A nanobody against a histidine phosphotransferase

The surface this nanobody covers lies near the C-terminal end of a histidine phosphotransferase from Paracoccaceae. It consists of a short helix, the loops on either side of it and a neighbouring strand, and it mixes small polar and acidic side chains with nonpolar patches. All structures and binding outcomes here are computed, not measured.

The target sequence is: MTDPAQQLAALVGSRLCHDLISPIGAIGNGVELMALDPRPKPAEIALLADSVASANARLRFFRIAFGVATQGQSTSRIEIVPLLGDLYRTGRIAVDWTSPVDLSRAEVKLAFLLILCAEHAIPTGGNIKVVHDDNGWHITAASPRLRHDSALWSLLDTPFGGPEVEPAQVQFPLAGLMLDHLARRVTVDVALTNLTISF

The starting nanobody is: EVQLVESGGGVVQPGRSLRLSCAASGFTFSTYNMHWVRQAPGKGLEWIGWIAPRELKAYNPSLKSLVTISRDDSTNTLYLQMNSLRAEDTAIYYCAREYPGGSSGIFDYWGKGTLVTVSS

Modelled complex:
Amino acid sequence: MTDPAQQLAALVGSRLCHDLISPIGAIGNGVELMALDPRPKPAEIALLADSVASANARLRFFRIAFGVATQGQSTSRIEIVPLLGDLYRTGRIAVDWTSPVDLSRAEVKLAFLLILCAEHAIPTGGNIKVVHDDNGWHITAASPRLRHDSALWSLLDTPFGGPEVEPAQVQFPLAGLMLDHLARRVTVDVALTNLTISF
Amino acid sequence: EVQLVESGGGVVQPGRSLRLSCAASGFTFSTYNMHWVRQAPGKGLEWIGWIAPRELKAYNPSLKSLVTISRDDSTNTLYLQMNSLRAEDTAIYYCAREYPGGSSGIFDYWGKGTLVTVSS
Repeated sequence: MTDPAQQLAALVGSRLCHDLISPIGAIGNGVELMALDPRPKPAEIALLADSVASANARLRFFRIAFGVATQGQSTSRIEIVPLLGDLYRTGRIAVDWTSPVDLSRAEVKLAFLLILCAEHAIPTGGNIKVVHDDNGWHITAASPRLRHDSALWSLLDTPFGGPEVEPAQVQFPLAGLMLDHLARRVTVDVALTNLTISF
Repeated sequence: EVQLVESGGGVVQPGRSLRLSCAASGFTFSTYNMHWVRQAPGKGLEWIGWIAPRELKAYNPSLKSLVTISRDDSTNTLYLQMNSLRAEDTAIYYCAREYPGGSSGIFDYWGKGTLVTVSS
């Protein structure tokens, strides 16, 4: 018998481990290559530095997305924009962020969870645009090929009322719980080559 | 036994509106994602949209300006409101229950459909 909250905590742990294995492995491989030749090569040092930067950016993102967000806490666009730039620099997804400077930590947590949901909709890559303005938050995923899995997306509405999720999908029930916590309604607008989440 | 019974179809003039109903029985309607799907004469199935238990919804992009899906859990009824109907909206309209353990697009129960004919 499994408590849903304990299951989500385990899934978050699995997601963190899985997503960090690759950059840590790349760091380990770079160190092994440098140990075989005592002269450090500029290209090997640069590749190692990129792997460390990627791992660091992923940890900072996950701290915001999966970490505790106390009401009344604020965070700054000045921290967020470089973090997203570092995280998405080399992948198939580009992320743009437009917001005021001072932001609610809790709302940024939800926005980050919804970025992860938007990534699911564009499995071959594309662009994600995040806008926070007077009309609220709008997260748009754009790609020539969209995937919209109604069972997963319904978890934004009913976080425990749908299918069990894999670690790669944990953002869906977590975003649903965060929406309930903030007492926010979400809308999802599906177009031909883009999908927009608003709250 | 699970049953889905569509109603409200018929002949309507272009430009008019029509509201279809789907009466659900034999299951806890309030906990299921529900879908509307249509099939025009001689064509394949075309997905219209879905609605979750607390009314999160999404629509086929080509239809989203013309349709609204709603549900009434107190009467176990799913609705499809269609506006500004065109001849190309002539089809059999089905409601479908989403399989709760699977991916989107898997429906375990369907209604028999209701025919909508748009002609002057």

Numbering runs sequentially along each chain and follows no antibody scheme. In the starting model, the binder's CDR2 lays W50 against target H148, S150, W153 and S154, while its residues 54 to 56 gather around target D157. CDR1 reaches target S154, CDR3 meets the beginning of the helix, and two framework residues contact the far end of the strand. Each round edits the template, meaning the best design so far, and is compared with it.

Round 1 makes two CDR3 edits, G to N at position 101 and S to N at position 104. Under these edits, predicted binding to the target is worse. In the template, S104 hydrogen bonds with target H148, D149 and S150, while G101 only grazes target P163. The variant cannot be placed reliably, so its contacts are unknown. Asparagine may be too large for the serine's niche, though either edit could be responsible.

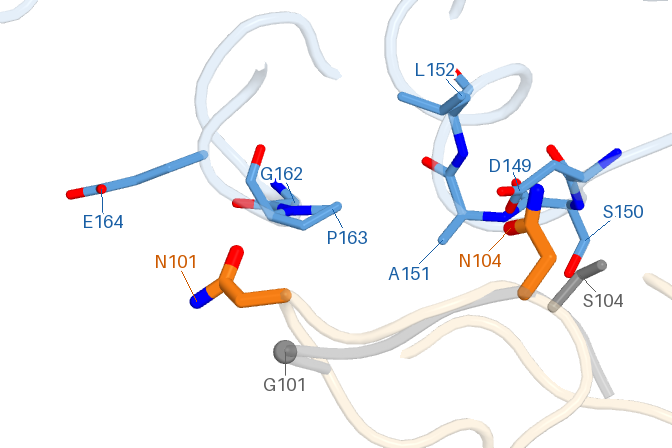
S to N at position 104 and G to N at position 101 are overlaid on the template's pose near target D149, S150 and P163, with old side chains gray, new ones orange and target residues blue. Throughout, dashed lines are the polar contacts of just the one model drawn; some don't hold up in repeat predictions, and the text doesn't count them.

Round 2 changes Y to K at position 59 in CDR2 and E to P at position 98 in CDR3. After these edits, the binder is expected to hold the target more loosely than the template does. E98 hydrogen bonds to target S150 and rests against A151, whereas Y59 just brushes target V190. No dependable pose emerges, but proline cannot make that side-chain bond and may also bend the base of CDR3.

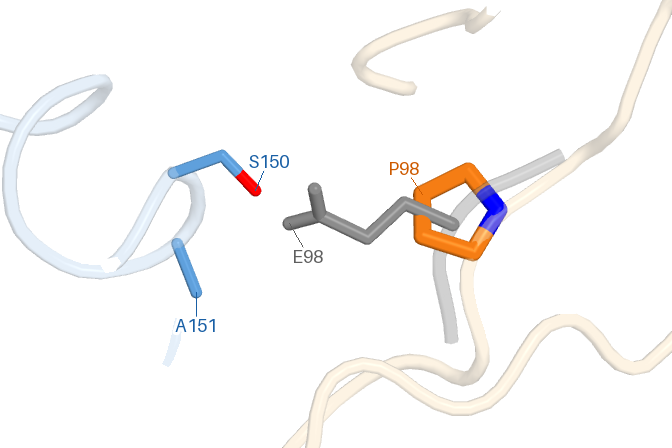
E to P at position 98 is overlaid on the template's pose beside target S150 and A151.

Round 3 pairs R to Y at position 54 with S to T at position 104. In predicted binding, the variant is impaired. R54 forms salt bridges with target D157 and D180, which a neutral tyrosine cannot replace. Threonine keeps the hydroxyl of S104 but adds a methyl group near the target backbone. Lost charge and crowding are both plausible, and the variant's placement is too uncertain to separate them.

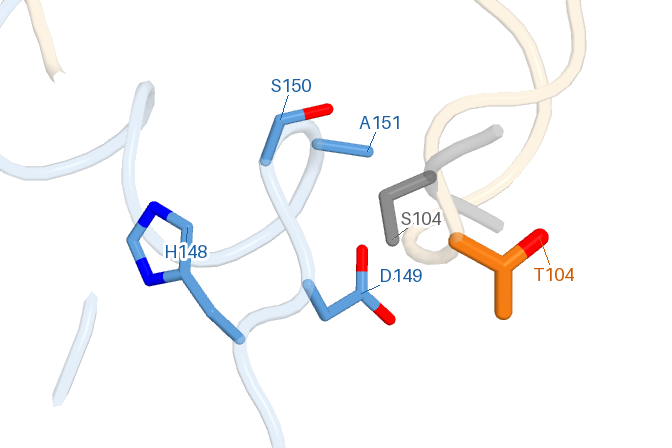
S to T at position 104 is shown on the template's pose with target H148 through A151.

Round 4 introduces W to V at position 50 and P to T at position 100 in CDR3. This variant's modelled binding underperforms the template. W50 spreads its ring across the target helix and hydrogen bonds to target H148, while P100 merely skims target G162 and P163. The new contacts are unresolved, but valine would probably leave much of the ring's space empty, and its side chain cannot hydrogen bond.

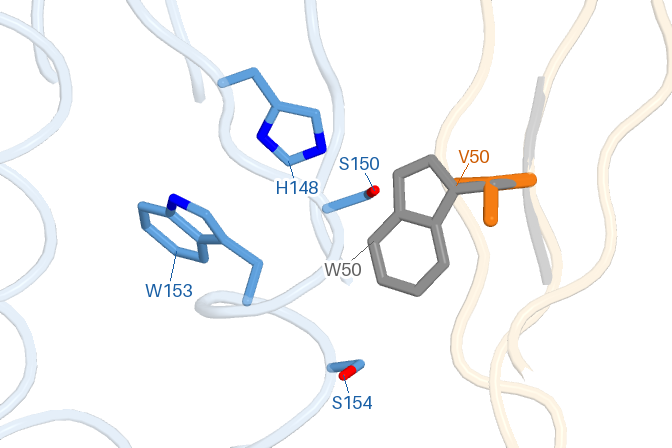
W to V at position 50 is overlaid on the template's pose among target H148, S150, W153 and S154.

Round 5 changes N to L at position 33 in CDR1 and G to S at position 102 in CDR3. When these are introduced, the predicted complex is tighter. N33 hydrogen bonds to target S154, and L33 instead lies against both S150 and S154. S102, like the glycine, hardly meets the target. Nearby, binder S104 gains hydrogen bonds to target S150 and A151 and loses its backbone bond to D149. The gain could come from leucine packing or from a shift in CDR3. This variant becomes the template.

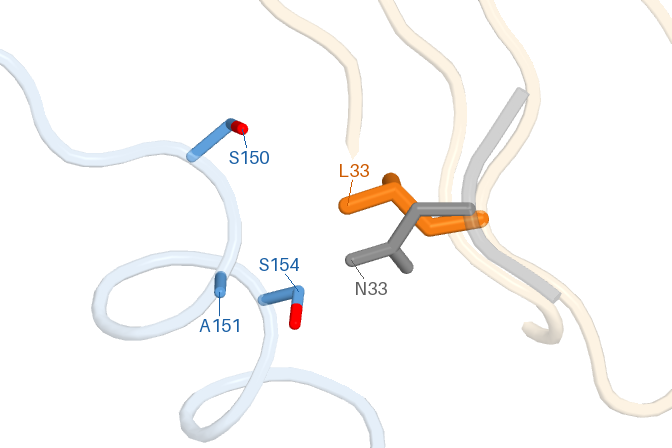
N to L at position 33 is shown beside target S150, A151 and S154.

Round 6 combines L to N at position 33 with A to S at position 52 in CDR2. Under this pair, computed binding is far worse. In the template, L33 covers target S150 and S154, and A52 sits against target D157. The variant has no trustworthy pose. Asparagine already fits at position 33 in the starting design, so suspicion falls on the extra hydroxyl at 52, although the pair does not isolate it.

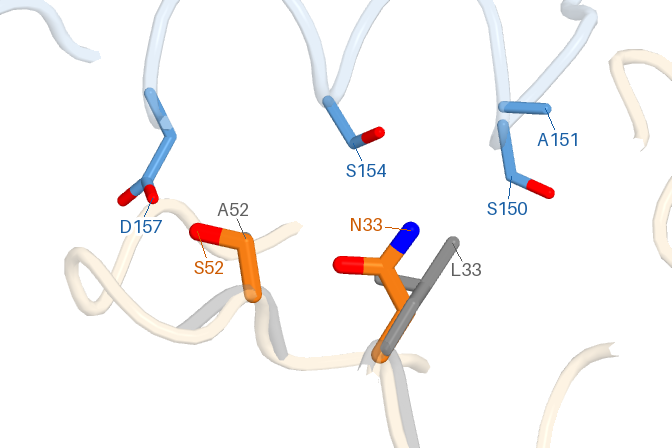
L to N at position 33 and A to S at position 52 are overlaid on the template's pose near target S150, S154 and D157.

Round 7 makes two CDR2 edits, K to E at position 57 and Y to F at position 59. After them, the binder is predicted to hold on far more loosely than the template does. K57 and Y59 only graze target V188 and V190, respectively, and the variant cannot be positioned with confidence. The contacts do not explain a loss this large, though reversing a charge near an acidic surface may contribute.

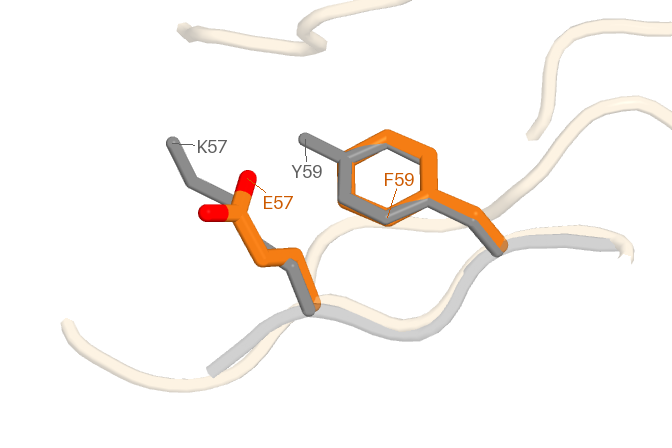
K to E at position 57 and Y to F at position 59 are overlaid on the template's pose, with no target residue close enough to draw.

Round 8 changes H to Y at position 35 in CDR1 and S to Q at position 104. Binding-wise, the variant is predicted to be severely impaired. H35 lies at the fringe of target S150, and S104 hydrogen bonds with target D149, S150 and A151. Both replacements are larger and may crowd the start of the helix, but there is no reliable pose to confirm this.

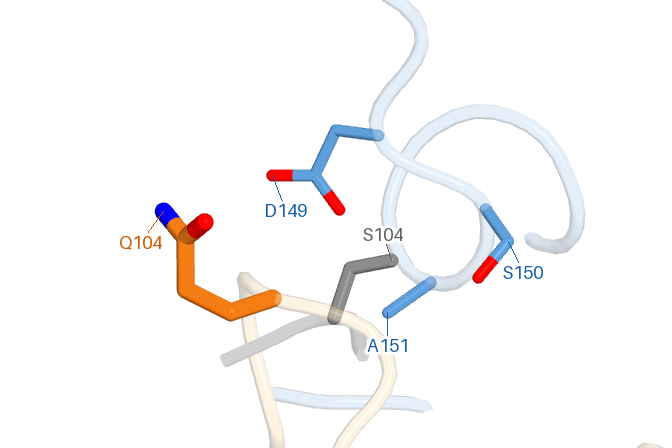
S to Q at position 104 is shown on the template's pose beside target D149, S150 and A151.

Round 9 changes P to K at position 100 and S to T at position 103, both in CDR3. The variant's computed binding outperforms the template by a wide margin. S103 has no steady contact, but T103 nestles against target L152 and P163, a nonpolar patch that plausibly suits its added methyl group. K100 only skims target G161 through P163. Binder E98 gains packing and a backbone-directed hydrogen bond at target A151, while binder S104 gives up several hydrogen bonds. Both edits enter the template.

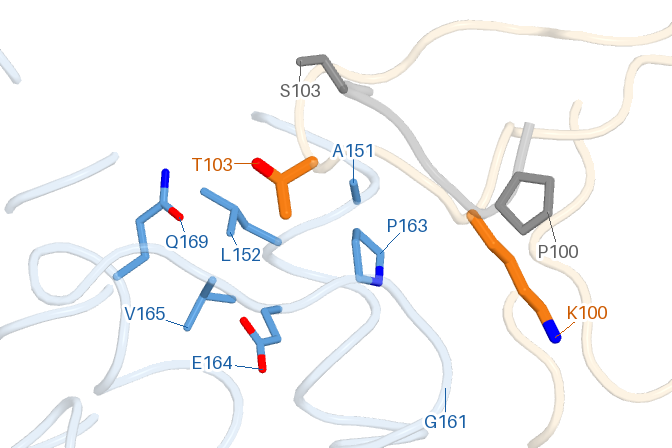
S to T at position 103 and P to K at position 100 are shown near target A151, L152, G161 and P163.

Round 10 brings A to N at position 52 and P to V at position 53. When these are introduced, the modelled complex is much weaker. A52 and P53 rest on target D157 and T158, respectively, and their replacements cannot be located with any certainty. Asparagine may overfill the alanine's space, and losing proline may loosen the CDR2 turn around target D157.

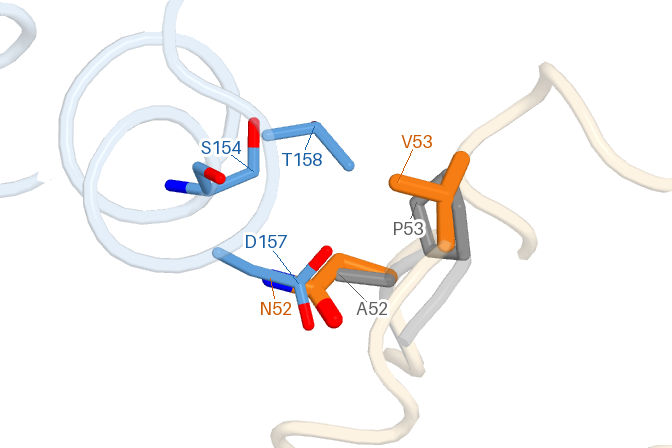
A to N at position 52 and P to V at position 53 are overlaid on the template's pose near target S154, D157 and T158.

Round 11 pairs H to T at position 35 with E to M at position 98. Under these edits, binding is predicted to be worse. T35 loses the histidine's faint contact with target S150. M98 lies against target S150 and A151 but makes neither of the glutamate's hydrogen bonds to them. This suggests that the start of the helix prefers a hydrogen bond acceptor to a nonpolar chain of similar length.

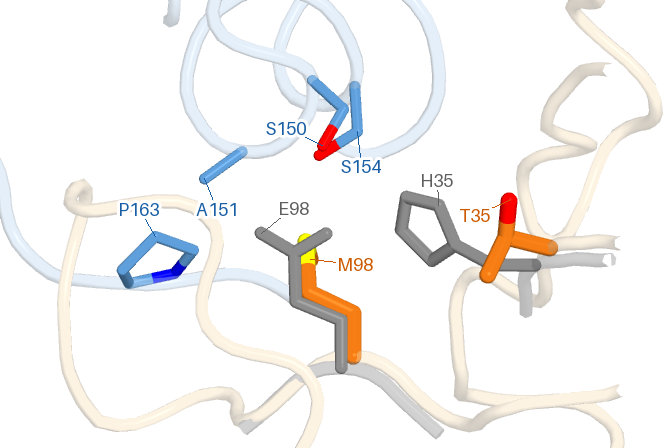
E to M at position 98 and H to T at position 35 are shown with target S150, A151, S154 and P163.

Round 12 changes L to N at position 33 and E to G at position 55 in CDR2. After these edits, the binder is expected to hold on much more tightly than the template does. N33 regains its hydrogen bond to target S154, and G55 keeps the backbone bond that E55 makes to target D157. Binder H35 now hydrogen bonds to target S150, while binder A52 and A58 settle against target S154 and H148, respectively. Glycine may ease the turn or relieve repulsion from target D157. The same edit at position 33 appears in round 6, a reminder that an outcome belongs to the whole pair. This variant becomes the template.

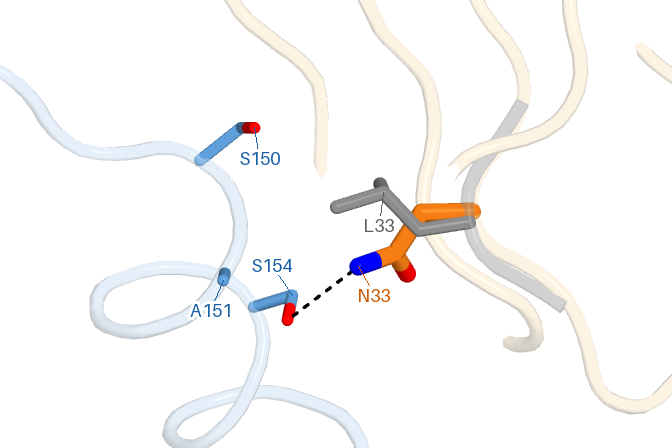
L to N at position 33 is shown beside target S150, A151 and S154.

Round 13 combines W to H at position 50 with E to Y at position 98. In modelled binding, the variant is badly impaired. W50 and E98 both engage target S150 and its neighbours, and no convincing pose emerges without them. Histidine probably covers too little of the tryptophan's footprint, and tyrosine is unlikely to reproduce the glutamate's hydrogen bonds.

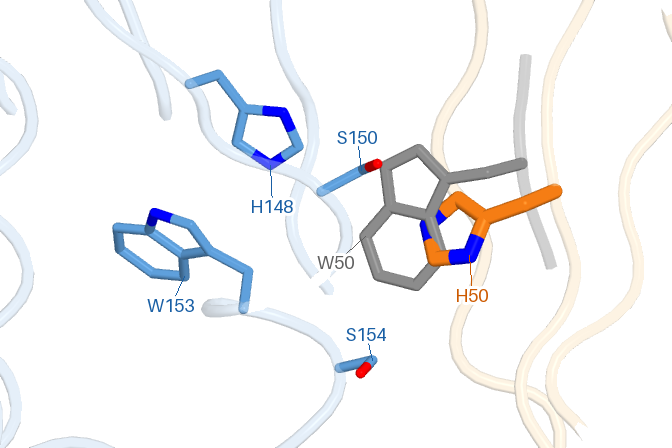
W to H at position 50 is shown among target H148, S150, W153 and S154.

Round 14 changes K to S at position 100 and S to G at position 102. The variant's predicted binding falls far short of the template's. S100 loses the lysine's light touch on target G161 through P163, and G102 still grazes P163. Elsewhere, binder T103 leaves target L152, and binder H35 and E98 lose a hydrogen bond and packing, respectively, at target S150. Binder S104 gains a bond to target D149. The edited residues may therefore matter by positioning their neighbours.

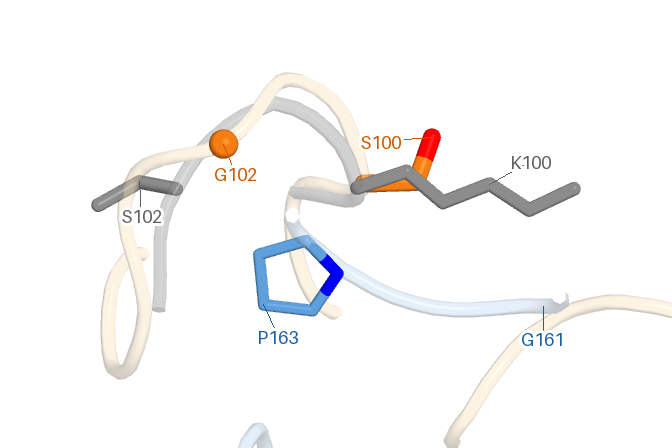
K to S at position 100 and S to G at position 102 are shown near target G161 and P163.

Round 15 brings L to I at position 56 and K to D at position 100. When these are introduced, the computed complex is far weaker. L56 fits between target D157 and strand residues V186 through V188, and its backbone bonds to D157. The variant's pose is uncertain. Isoleucine branches closer to the backbone and may fit poorly, while aspartate adds negative charge facing an already acidic target.

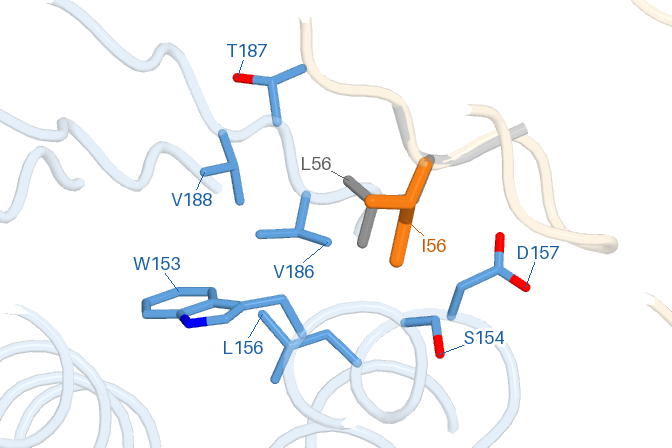
L to I at position 56 is overlaid on the template's pose near target D157 and V186 through V188.

Round 16 pairs N to Q at position 33 with R to V at position 54. Under this pair, predicted binding is much worse. N33 hydrogen bonds to target S154, and R54 lies along target D157 and forms a salt bridge with D180. The new contacts cannot be established, but valine has neither arginine's reach nor its charge, and glutamine may overshoot target S154.

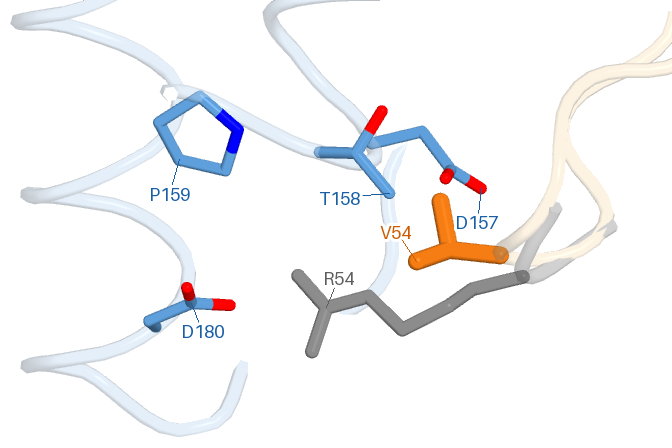
R to V at position 54 is shown on the template's pose with target D157, T158, P159 and D180.

Round 17 changes T to S at position 31 in CDR1 and K to P at position 100. After these edits, the binder is predicted to hold on more loosely than the template does. Both positions lose a glancing contact with target G161. Binder E98 also loses its packing against target S150 and its bond to the backbone of A151. That bond appears in round 9 as proline leaves, so proline here may hold CDR3 in a less suitable shape.

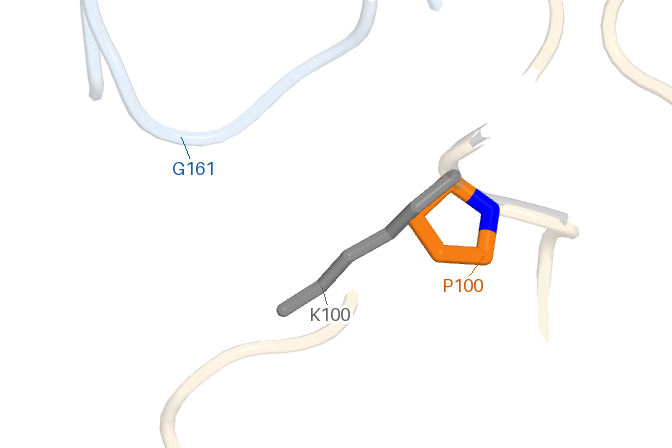
K to P at position 100 is shown beside target G161.

The best design overall is the template from round 12: EVQLVESGGGVVQPGRSLRLSCAASGFTFSTYNMHWVRQAPGKGLEWIGWIAPRGLKAYNPSLKSLVTISRDDSTNTLYLQMNSLRAEDTAIYYCAREYKGSTSGIFDYWGKGTLVTVSS

It differs from the start by E to G at position 55, P to K at position 100, G to S at position 102 and S to T at position 103. Its predicted binding is far better than the start's, and its interface is modelled with confidence.

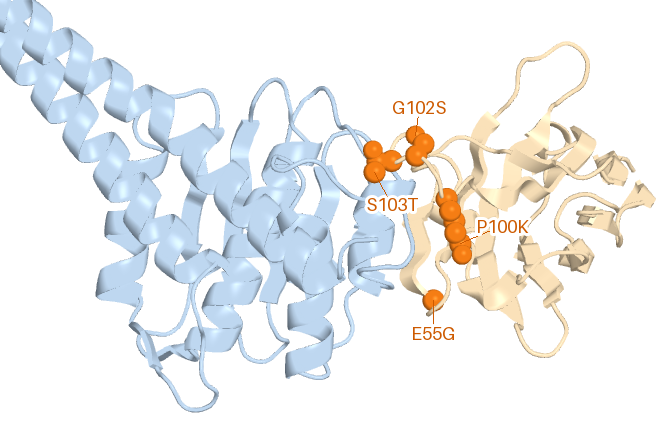
The whole final complex is shown with the target pale blue, the binder pale orange and the side chains that differ from the start as orange spheres.

For this target, the predictions favor a binder anchored by CDR2. That means a broad aromatic ring at position 50 against the helix, alanine and proline at 52 and 53, arginine at 54 reaching target D180, glycine at 55 in the turn around target D157, and leucine at 56 against the strand. Framework P61 and K64 extend the interface, the lysine pairing with target D189. Along the helix, the predictions favor hydrogen bonding partners: binder N33 for target S154, and binder H35 and E98 for target S150. In CDR3 they favor threonine at 103 against target L152 and P163, accompanied by lysine at 100 and serine at 102.

The predictions disfavor shrinking position 50, enlarging 52 or 104, removing the charge at 54, replacing the glutamate at 98, and putting acidic residues at 57 or 100. Because the edits come in pairs, each preference for a single position remains an inference.